# Engineering a nanobody against an Erwiniaceae DUF3606 protein

The target is a DUF3606 domain-containing protein from Erwiniaceae.

Target sequence: MKNPIQRRSPDDLSQVEIREQWQITYWTQELRTTQERLTRAIRERGPTTEQVRDWLEQNPPPRRPTQTSNGIKG

Starting nanobody, numbered sequentially along the chain: EVQLVESGGGLVQAGGFLRLSCELRGSTSGLFALAWFRQAPGKEREFVAGMGVRAYYAEFVKGRFTISRDNAKSTVYLQMSSLKPEDTAIYFCARLKRGYDYSDPSDYDYWGRGTQVTVSS

The two are predicted to dock like this:
């Protein structure tokens, strides 16, 4: 085992806070994006989850089709 | 006091549909992830669908159920269609306490009393 992962969920899903590693892990997985893109979205649009999702939708990553997996654990 | 209040269960014929509702009451400020589990007689409680910022589904759902959220009402909905007798179970709403793996019941801190769904053939 390398490092134990601290498993936590944010108290408020309406705000994208990425001050600590567990928050970064949570939000990158939940929004299927990277820390860099989250930081950019917060800076350019704002820190609310709606603002971040808006930014991500309007700024999609480079086009590369992959199989979508909406299952549990992936 | 935090409460999860389920409604919308009932008896329906195979191929039919139902909409379940789960309202989170008594919570402090903030938006929480909520999920649906089900338990058939003699079986373990199993994950059905979860709603955080986005939706998560168990593989057996196969697009038959859709979870959605009305943040203004602190309510999540489970729209169930193409129901099968195998979907017969008590459906429980739960609030995620930790983690981002929705399928583990031990990660939930509050559970509703459940609502019965019975699908007749």
């Amino acid at each position: 085992m390398k490092n134990p992962i601290q498993r936590r969920s944010p108290d408020d899903l309406s705000q994208v806070e990425i001050r600590e590693q567990w928050q970064i892990t949570y939000w990158t997985q939940e929004l299927r994006t990277t820390q860099e893109r989250l930081t950019r979205a917060i800076r350019e649009r704002g820190p609310t989850t709606e603002q971040v999702r808006d930014w991500l939708e309007q700024n999609p990553p480079p086009r590369r089709p992959t199989q979508t997996s909406n299952g549990i654990k992936g | 006091e935090v409460q999860l209040v389920e409604s919308g269960g009932g008896l329906v014929q195979a191929g039919g549909f139902l909409r379940l509702s789960c309202e989170l009451r008594g919570s402090t400020s903030g938006l929480f992830a909520l999920a649906w589990f089900r338990q058939a007689p003699g079986k373990e409680r199993e994950f059905v669908a979860g709603m955080g910022v986005r939706a998560y589904y168990a593989e057996f759902v196969k697009g038959r159920f859709t979870i959605s959220r009305d943040n203004a009402k602190s309510t999540v909905y489970l729209q169930m269609s193409s129901l099968k007798p195998e979907d017969t179970a008590i459906y429980f709403c739960a609030r995620l306490k930790r983690g981002y793996d929705y399928s583990d019941p031990s990660d939930y801190d509050y559970w509703g009393r459940g609502t019965q769904v019975t699908v007749s053939s």

All structures and binding outcomes below are computed, and none is measured.

## 1. p.Gly52Arg

Binder Gly52, in CDR2, grazes target Leu13 and Glu30. What p.Gly52Arg does is reduce predicted binding, so the starting nanobody remains the working design. The mutant has no reliable pose; arginine is probably too bulky this close to the target.

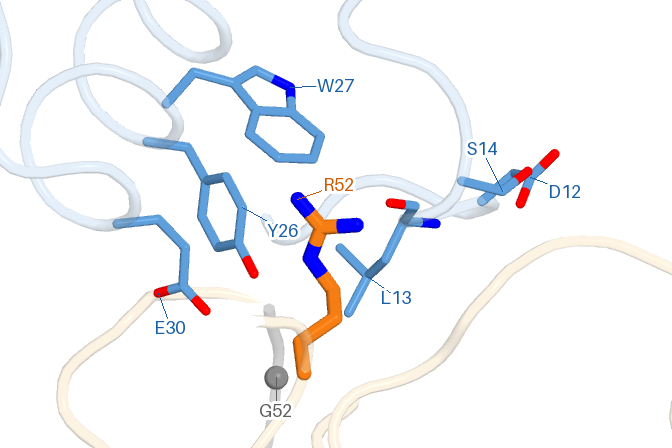
p.Gly52Arg overlaid on the earlier pose, with the old residue gray, the new one orange and target residues, including Leu13 and Glu30, blue. Only one of the repeated predictions is pictured each time, with dashes for its possible hydrogen bonds; only those that persist from model to model count as bonds in the text.

## 2. p.Val53Trp, p.Tyr100Ser, p.Tyr102His and p.Ser103Trp

Binder Val53 nestles among target Trp27, Glu30, Leu31, Thr49 and Arg53. Binder Tyr100 lies against target Thr25, Tyr26 and Gln29, Tyr102 hydrogen-bonds to target Glu30, and Ser103 has no steady partner. Following these mutations, the target is predicted to be bound worse than by the working design. No dependable pose emerges. Tryptophan may overfill the valine's niche, but the other mutations could contribute.

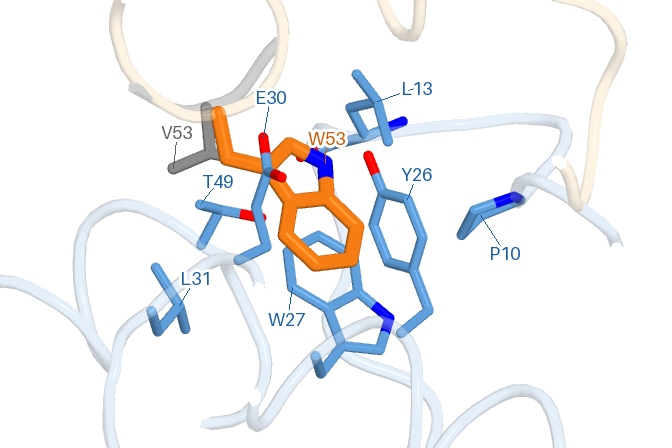
p.Val53Trp overlaid on the earlier pose, with target Trp27, Glu30 and Leu31.

## 3. p.Gly30Asp, p.Gly52Ala and p.Leu96Phe

These binder positions make only glancing contacts: Gly30 with target Asp11 and Asp12, Gly52 with target Leu13 and Glu30, and Leu96 with target Ser9. Once mutated, the binder is expected to grip more loosely than the working design. Its placement is uncertain. Repulsion between the new aspartate and the target's aspartates is one possible cause.

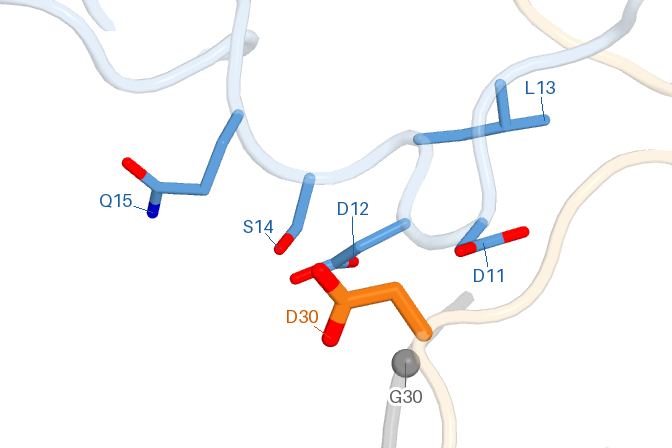
p.Gly30Asp overlaid on the earlier pose, with target Asp11 and Asp12.

## 4. p.Ala33Tyr, p.Arg54Phe and p.Gly99Ser

Binder Ala33 grazes target Leu13, while Arg54 hydrogen-bonds to the target's Glu30 backbone and rests against target Arg32. The binder's Gly99 backbone bonds to target Ser9. Versus the working design, this mutant is predicted to bind worse. It lacks a settled pose. Losing the Arg54 side-chain bond may outweigh any relief from neighboring positive charges.

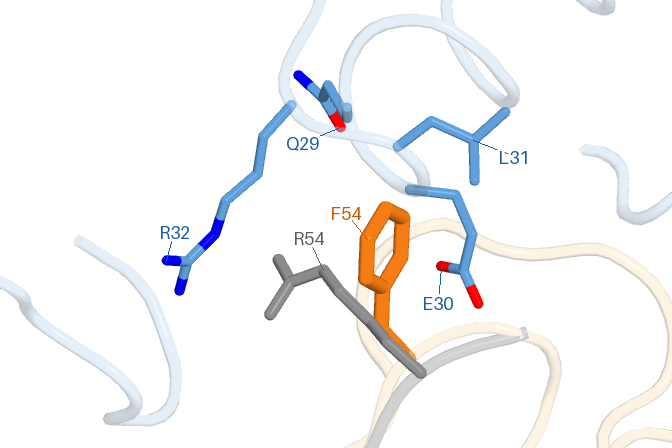
p.Arg54Phe overlaid on the earlier pose, with target Glu30 and Arg32.

## 5. p.Gly52Arg, p.Tyr56Trp, p.Tyr57Asn and p.Tyr100Phe

In the binder, Gly52 brushes target Glu30, Tyr56 hydrogen-bonds to it, Tyr57 has no steady partner, and Tyr100 lies against the target helix around Tyr26. These mutations push predicted binding downward. No trustworthy pose results. Arg52, already unfavorable alone, may suffice to explain the decline.

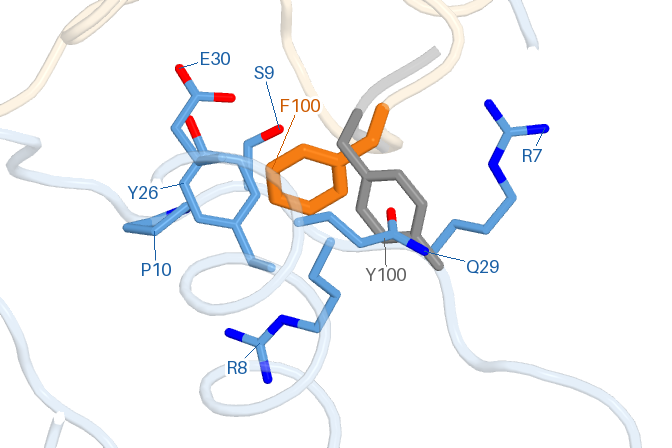
p.Tyr100Phe overlaid on the earlier pose, with target Tyr26 and Gln29.

## 6. p.Leu31His, p.Val53Asn and p.Tyr100Ile

Binder Leu31 rests on target Leu13 and pairs with its backbone, Val53 sits by target Trp27, and Tyr100 meets target Tyr26. The combination is expected to weaken binding. The new contacts are uncertain, but polar replacements at 31 and 53 plausibly suit their hydrophobic neighbors poorly.

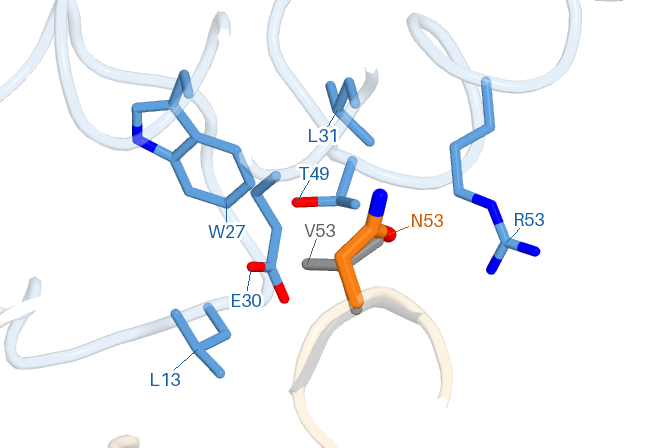
p.Val53Asn overlaid on the earlier pose, with target Trp27, Leu31 and Thr49.

## 7. p.Gly52Ala

Binder Gly52, beside target Leu13 and Glu30, gains a methyl group. What this does is boost predicted binding, and the mutant becomes the working design. Ala52 additionally grazes target Tyr26, and the binder's Arg54 backbone gains a hydrogen bond to target Glu30. Alanine may steady the loop without crowding it. Mutant 3's decline therefore probably involves its other mutations.

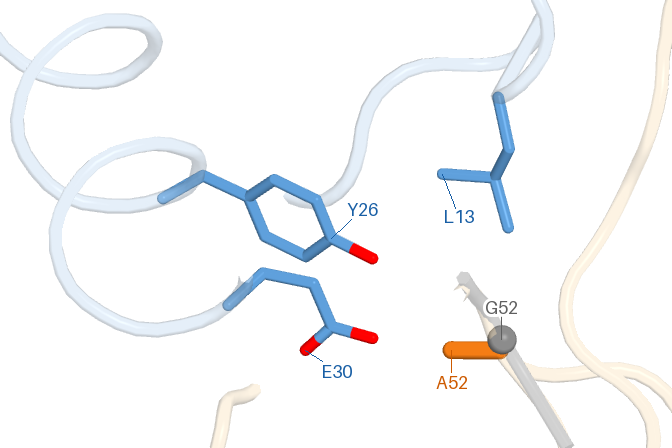
p.Gly52Ala with target Leu13, Tyr26 and Glu30.

## 8. p.Leu96Gly

Binder Leu96, in CDR3, only brushes target Ser9. Following p.Leu96Gly, the target is predicted to be bound far worse than by the working design. The pose becomes unreliable. So slight a contact cannot explain the loss; leucine may instead support the loop's shape.

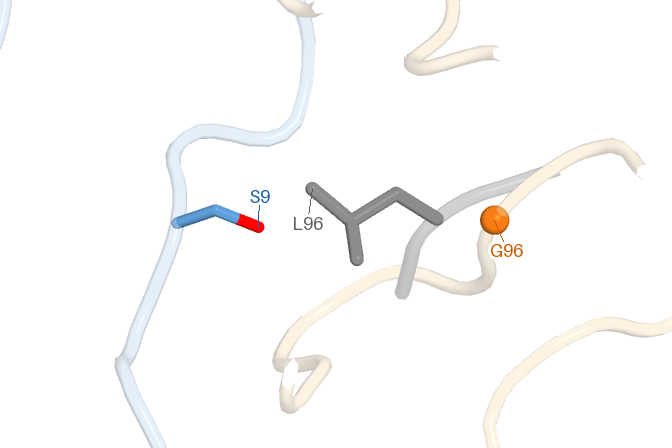
p.Leu96Gly with target Ser9.

## 9. p.Ala58Tyr

Binder Ala58, in CDR2, makes no lasting target contact. Once it becomes tyrosine, the binder is expected to grip more loosely than the working design. No clear pose emerges, and the contacts offer no explanation.

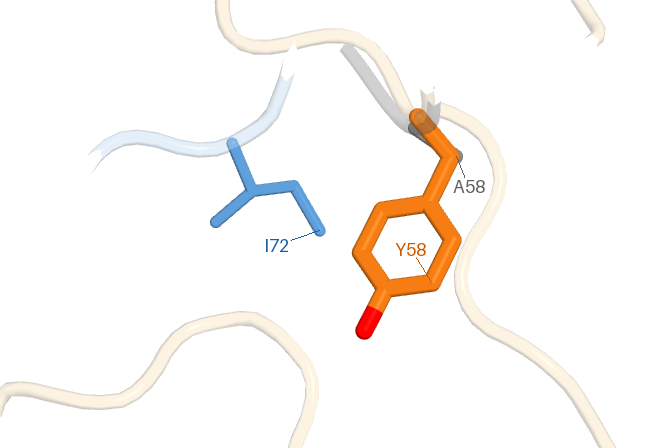
p.Ala58Tyr overlaid on the earlier pose, with target Ile72.

## 10. p.Leu31Ile, p.Ala52Thr and p.Gly99Pro

Binder Leu31 rests on target Leu13 and Ser14, Ala52 grazes target Tyr26, and the Gly99 backbone bonds to target Ser9. Versus the working design, this mutant is predicted to bind far worse. It cannot be placed reliably. Proline removes a backbone hydrogen-bond donor, and the β-branched replacements may crowd the interface; either could matter.

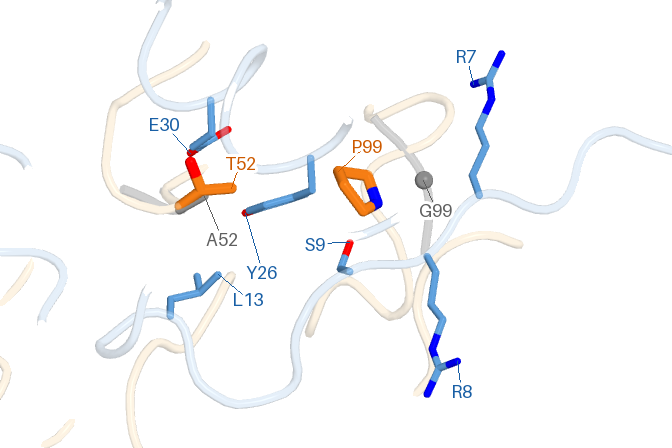
p.Gly99Pro and p.Ala52Thr overlaid on the earlier pose, with target Ser9, Leu13 and Tyr26.

## 11. p.Gly30Ile, p.Leu31Tyr and p.Arg54Lys

Binder Gly30 brushes target Asp11 and Asp12, Leu31 rests on target Leu13, and Arg54 bonds to target Glu30. These mutations push predicted binding sharply downward. Without a dependable pose the cause is unclear, though a bulky Tyr31 could disturb backbone pairing with target Leu13.

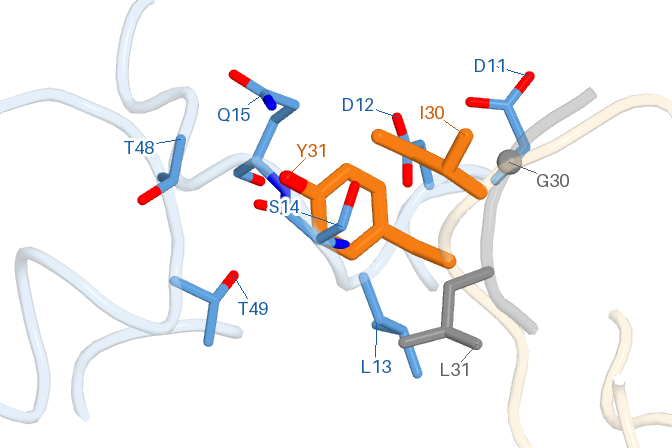
p.Leu31Tyr and p.Gly30Ile overlaid on the earlier pose, with target Asp12, Leu13 and Ser14.

## 12. p.Gly30Tyr, p.Phe32Arg and p.Arg98Tyr

Binder Gly30 brushes target Asp11 and Asp12, Phe32 lies against target Asp11, and Arg98 skims target Gln6 through Ser9. The combination is expected to improve binding and joins the working design. Binder Tyr30 now meets target Asp12, Arg32 forms a salt bridge with target Asp11, and Tyr98 rests on target Pro4 and Arg7. Binder Lys97 also pairs backbones with target Ser9. Charge matching may help, since arginine arrives beside acidic residues and leaves a basic stretch, but no mutation is tested alone.

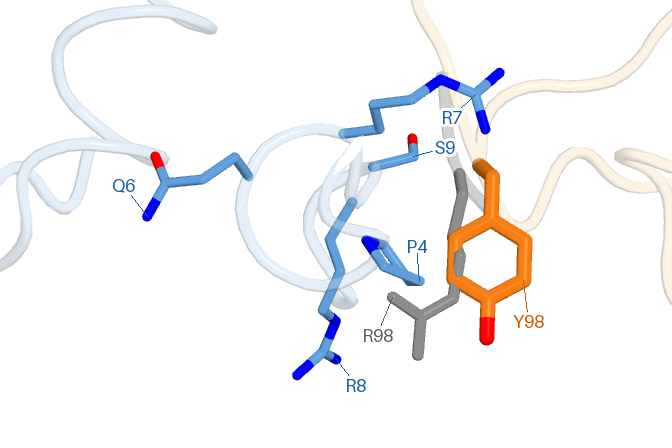
p.Arg98Tyr with target Pro4, Arg7 and Arg8.

## 13. p.Thr28Ser, p.Gly99Gln, p.Tyr102Trp and p.Asp107Tyr

In the working design, Thr28 and Tyr102 lack steady partners, Gly99 pairs backbones with target Arg7, and Asp107 forms a salt bridge with that arginine. What these mutations do is boost predicted binding greatly, and all are carried forward.

Binder Gln99 keeps the backbone pairing and hydrogen-bonds to target Tyr26 and Glu30. Tyr107 meets target Met1, while Ser28 and Trp102 remain unengaged. Elsewhere, binder Arg32 bonds to the target's Pro10 backbone and Tyr98 reaches target Ile5, though binder Leu31 loses its bond to target Asp12 and Tyr100 leaves target Gln29. Glutamine's bridging of separate target segments may contribute, but the credit belongs to the set.

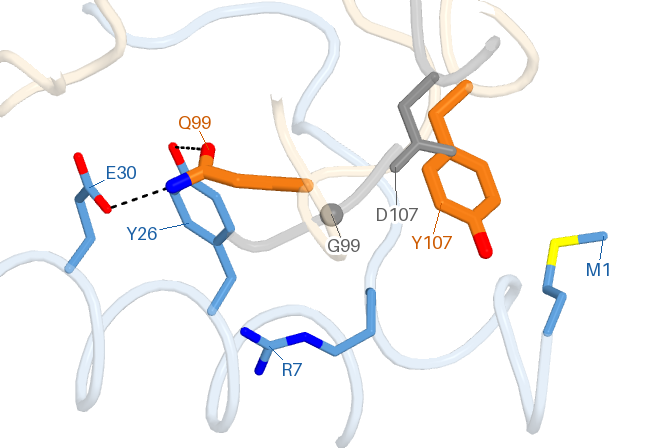
p.Gly99Gln and p.Asp107Tyr with target Met1, Arg7, Tyr26 and Glu30.

## 14. p.Tyr98Phe

Binder Tyr98 lies against target Pro4, Ile5, Arg7 and Arg8. Following p.Tyr98Phe, the target is predicted to be bound about as well as by the working design, which keeps tyrosine. Phenylalanine retains contact with target Pro4 and Arg8, suggesting that the hydroxyl is dispensable.

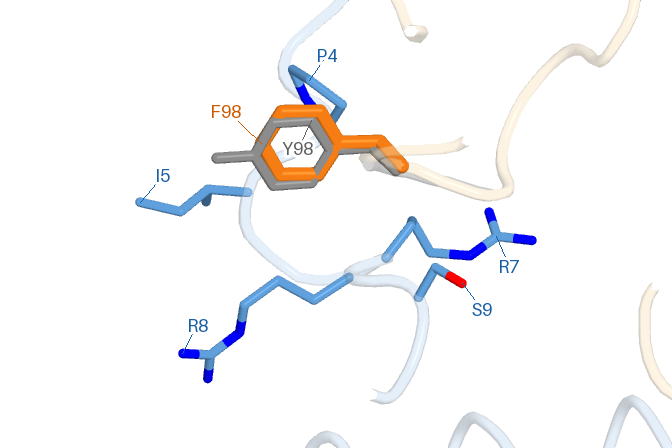
p.Tyr98Phe with target Pro4, Ile5, Arg7 and Arg8.

## 15. p.Tyr98Gln, p.Gln99Met and p.Tyr107Trp

Binder Tyr98 and Tyr107 touch the target's N-terminal segment, and Gln99 bonds to target Arg7, Tyr26 and Glu30. Once mutated, the binder is expected to grip far more loosely than the working design. The pose shifts: Gln98 pairs backbones with target Ser9, Met99 lies along target Gln6 through Arg8, and Trp107 meets target Gln6. Binder Arg32 loses its salt bridge. Removing both the ring at 98 and the amide at 99 may unseat CDR3.

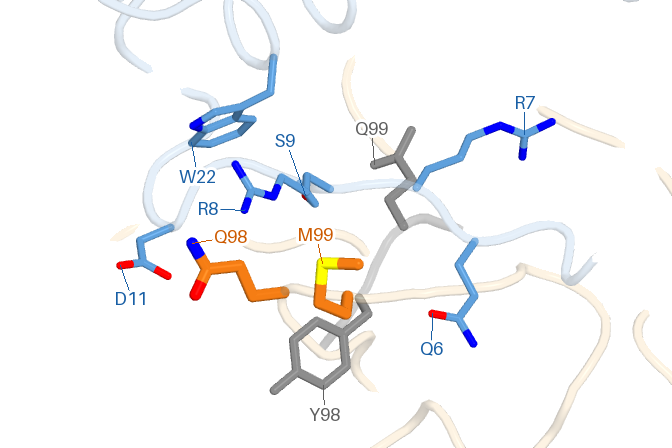
p.Tyr98Gln and p.Gln99Met with target Gln6 through Ser9, the old binder overlaid on the new pose.

## 16. p.Arg32Pro

Binder Arg32 forms a salt bridge with target Asp11 and bonds to the target's Pro10 backbone. Versus the working design, p.Arg32Pro is predicted to bind worse. Proline merely grazes these residues, and binder Leu31 loses its packing against target Leu13 and Ser14. Arginine probably anchors this part of CDR1.

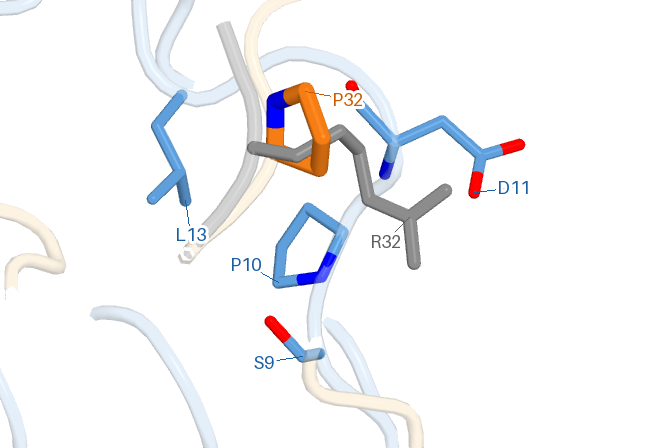
p.Arg32Pro with target Pro10, Asp11 and Leu13.

## 17. p.Ala52Arg

Binder Ala52 lightly touches target Leu13, Tyr26 and Glu30. Arginine here pushes predicted binding steeply downward. As in mutant 1, no reliable pose emerges, again suggesting too little room.

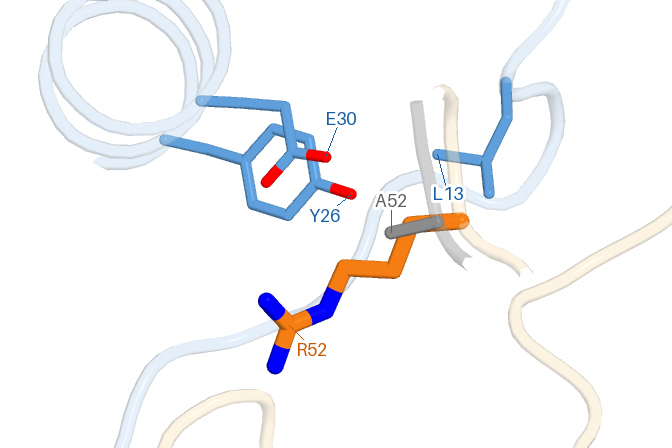
p.Ala52Arg with target Leu13, Tyr26 and Glu30.

## What the predictions favor

Mutant 13 is the best design overall, with a confidently modelled interface and far better predicted binding than the start. It carries p.Thr28Ser, p.Gly30Tyr, p.Phe32Arg, p.Gly52Ala, p.Arg98Tyr, p.Gly99Gln, p.Tyr102Trp and p.Asp107Tyr.

Final sequence: EVQLVESGGGLVQAGGFLRLSCELRGSSSYLRALAWFRQAPGKEREFVAGMAVRAYYAEFVKGRFTISRDNAKSTVYLQMSSLKPEDTAIYFCARLKYQYDWSDPSYYDYWGRGTQVTVSS

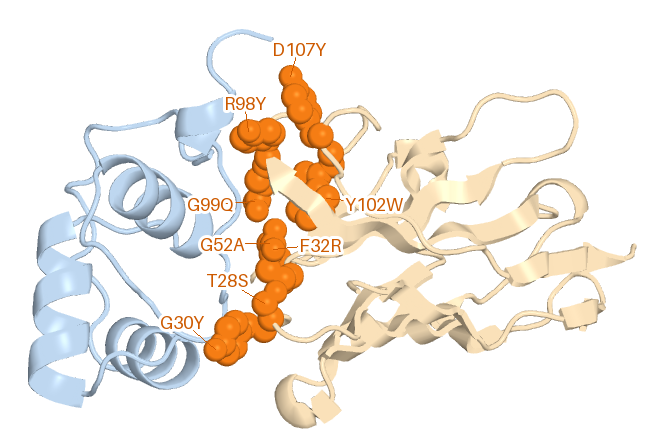
The final complex, with the target pale blue, the binder pale orange and side chains that differ from the start as orange spheres.

In CDR1, the predictions favor Leu31 against target Leu13, with Tyr30 and a positively charged Arg32 facing the target's acidic Asp11–Asp12 stretch. In CDR2, they favor a small alanine at 52, a compact hydrophobic Val53 beside target Trp27, and Arg54 and Tyr56 hydrogen-bonding to target Glu30. In CDR3, they favor Leu96, an aromatic ring at 98 against target Pro4, and a glutamine at 99 that reaches target Tyr26 and Glu30. The evidence is most direct for binder positions 32, 52, 96 and 98, each mutated alone.

The predictions disfavor arginine at binder position 52, proline at 32, glycine at 96 and tyrosine at 58. Combined mutants also caution, less firmly, against placing like charges near the target's aspartates or removing the hydrogen-bond donors around its Glu30.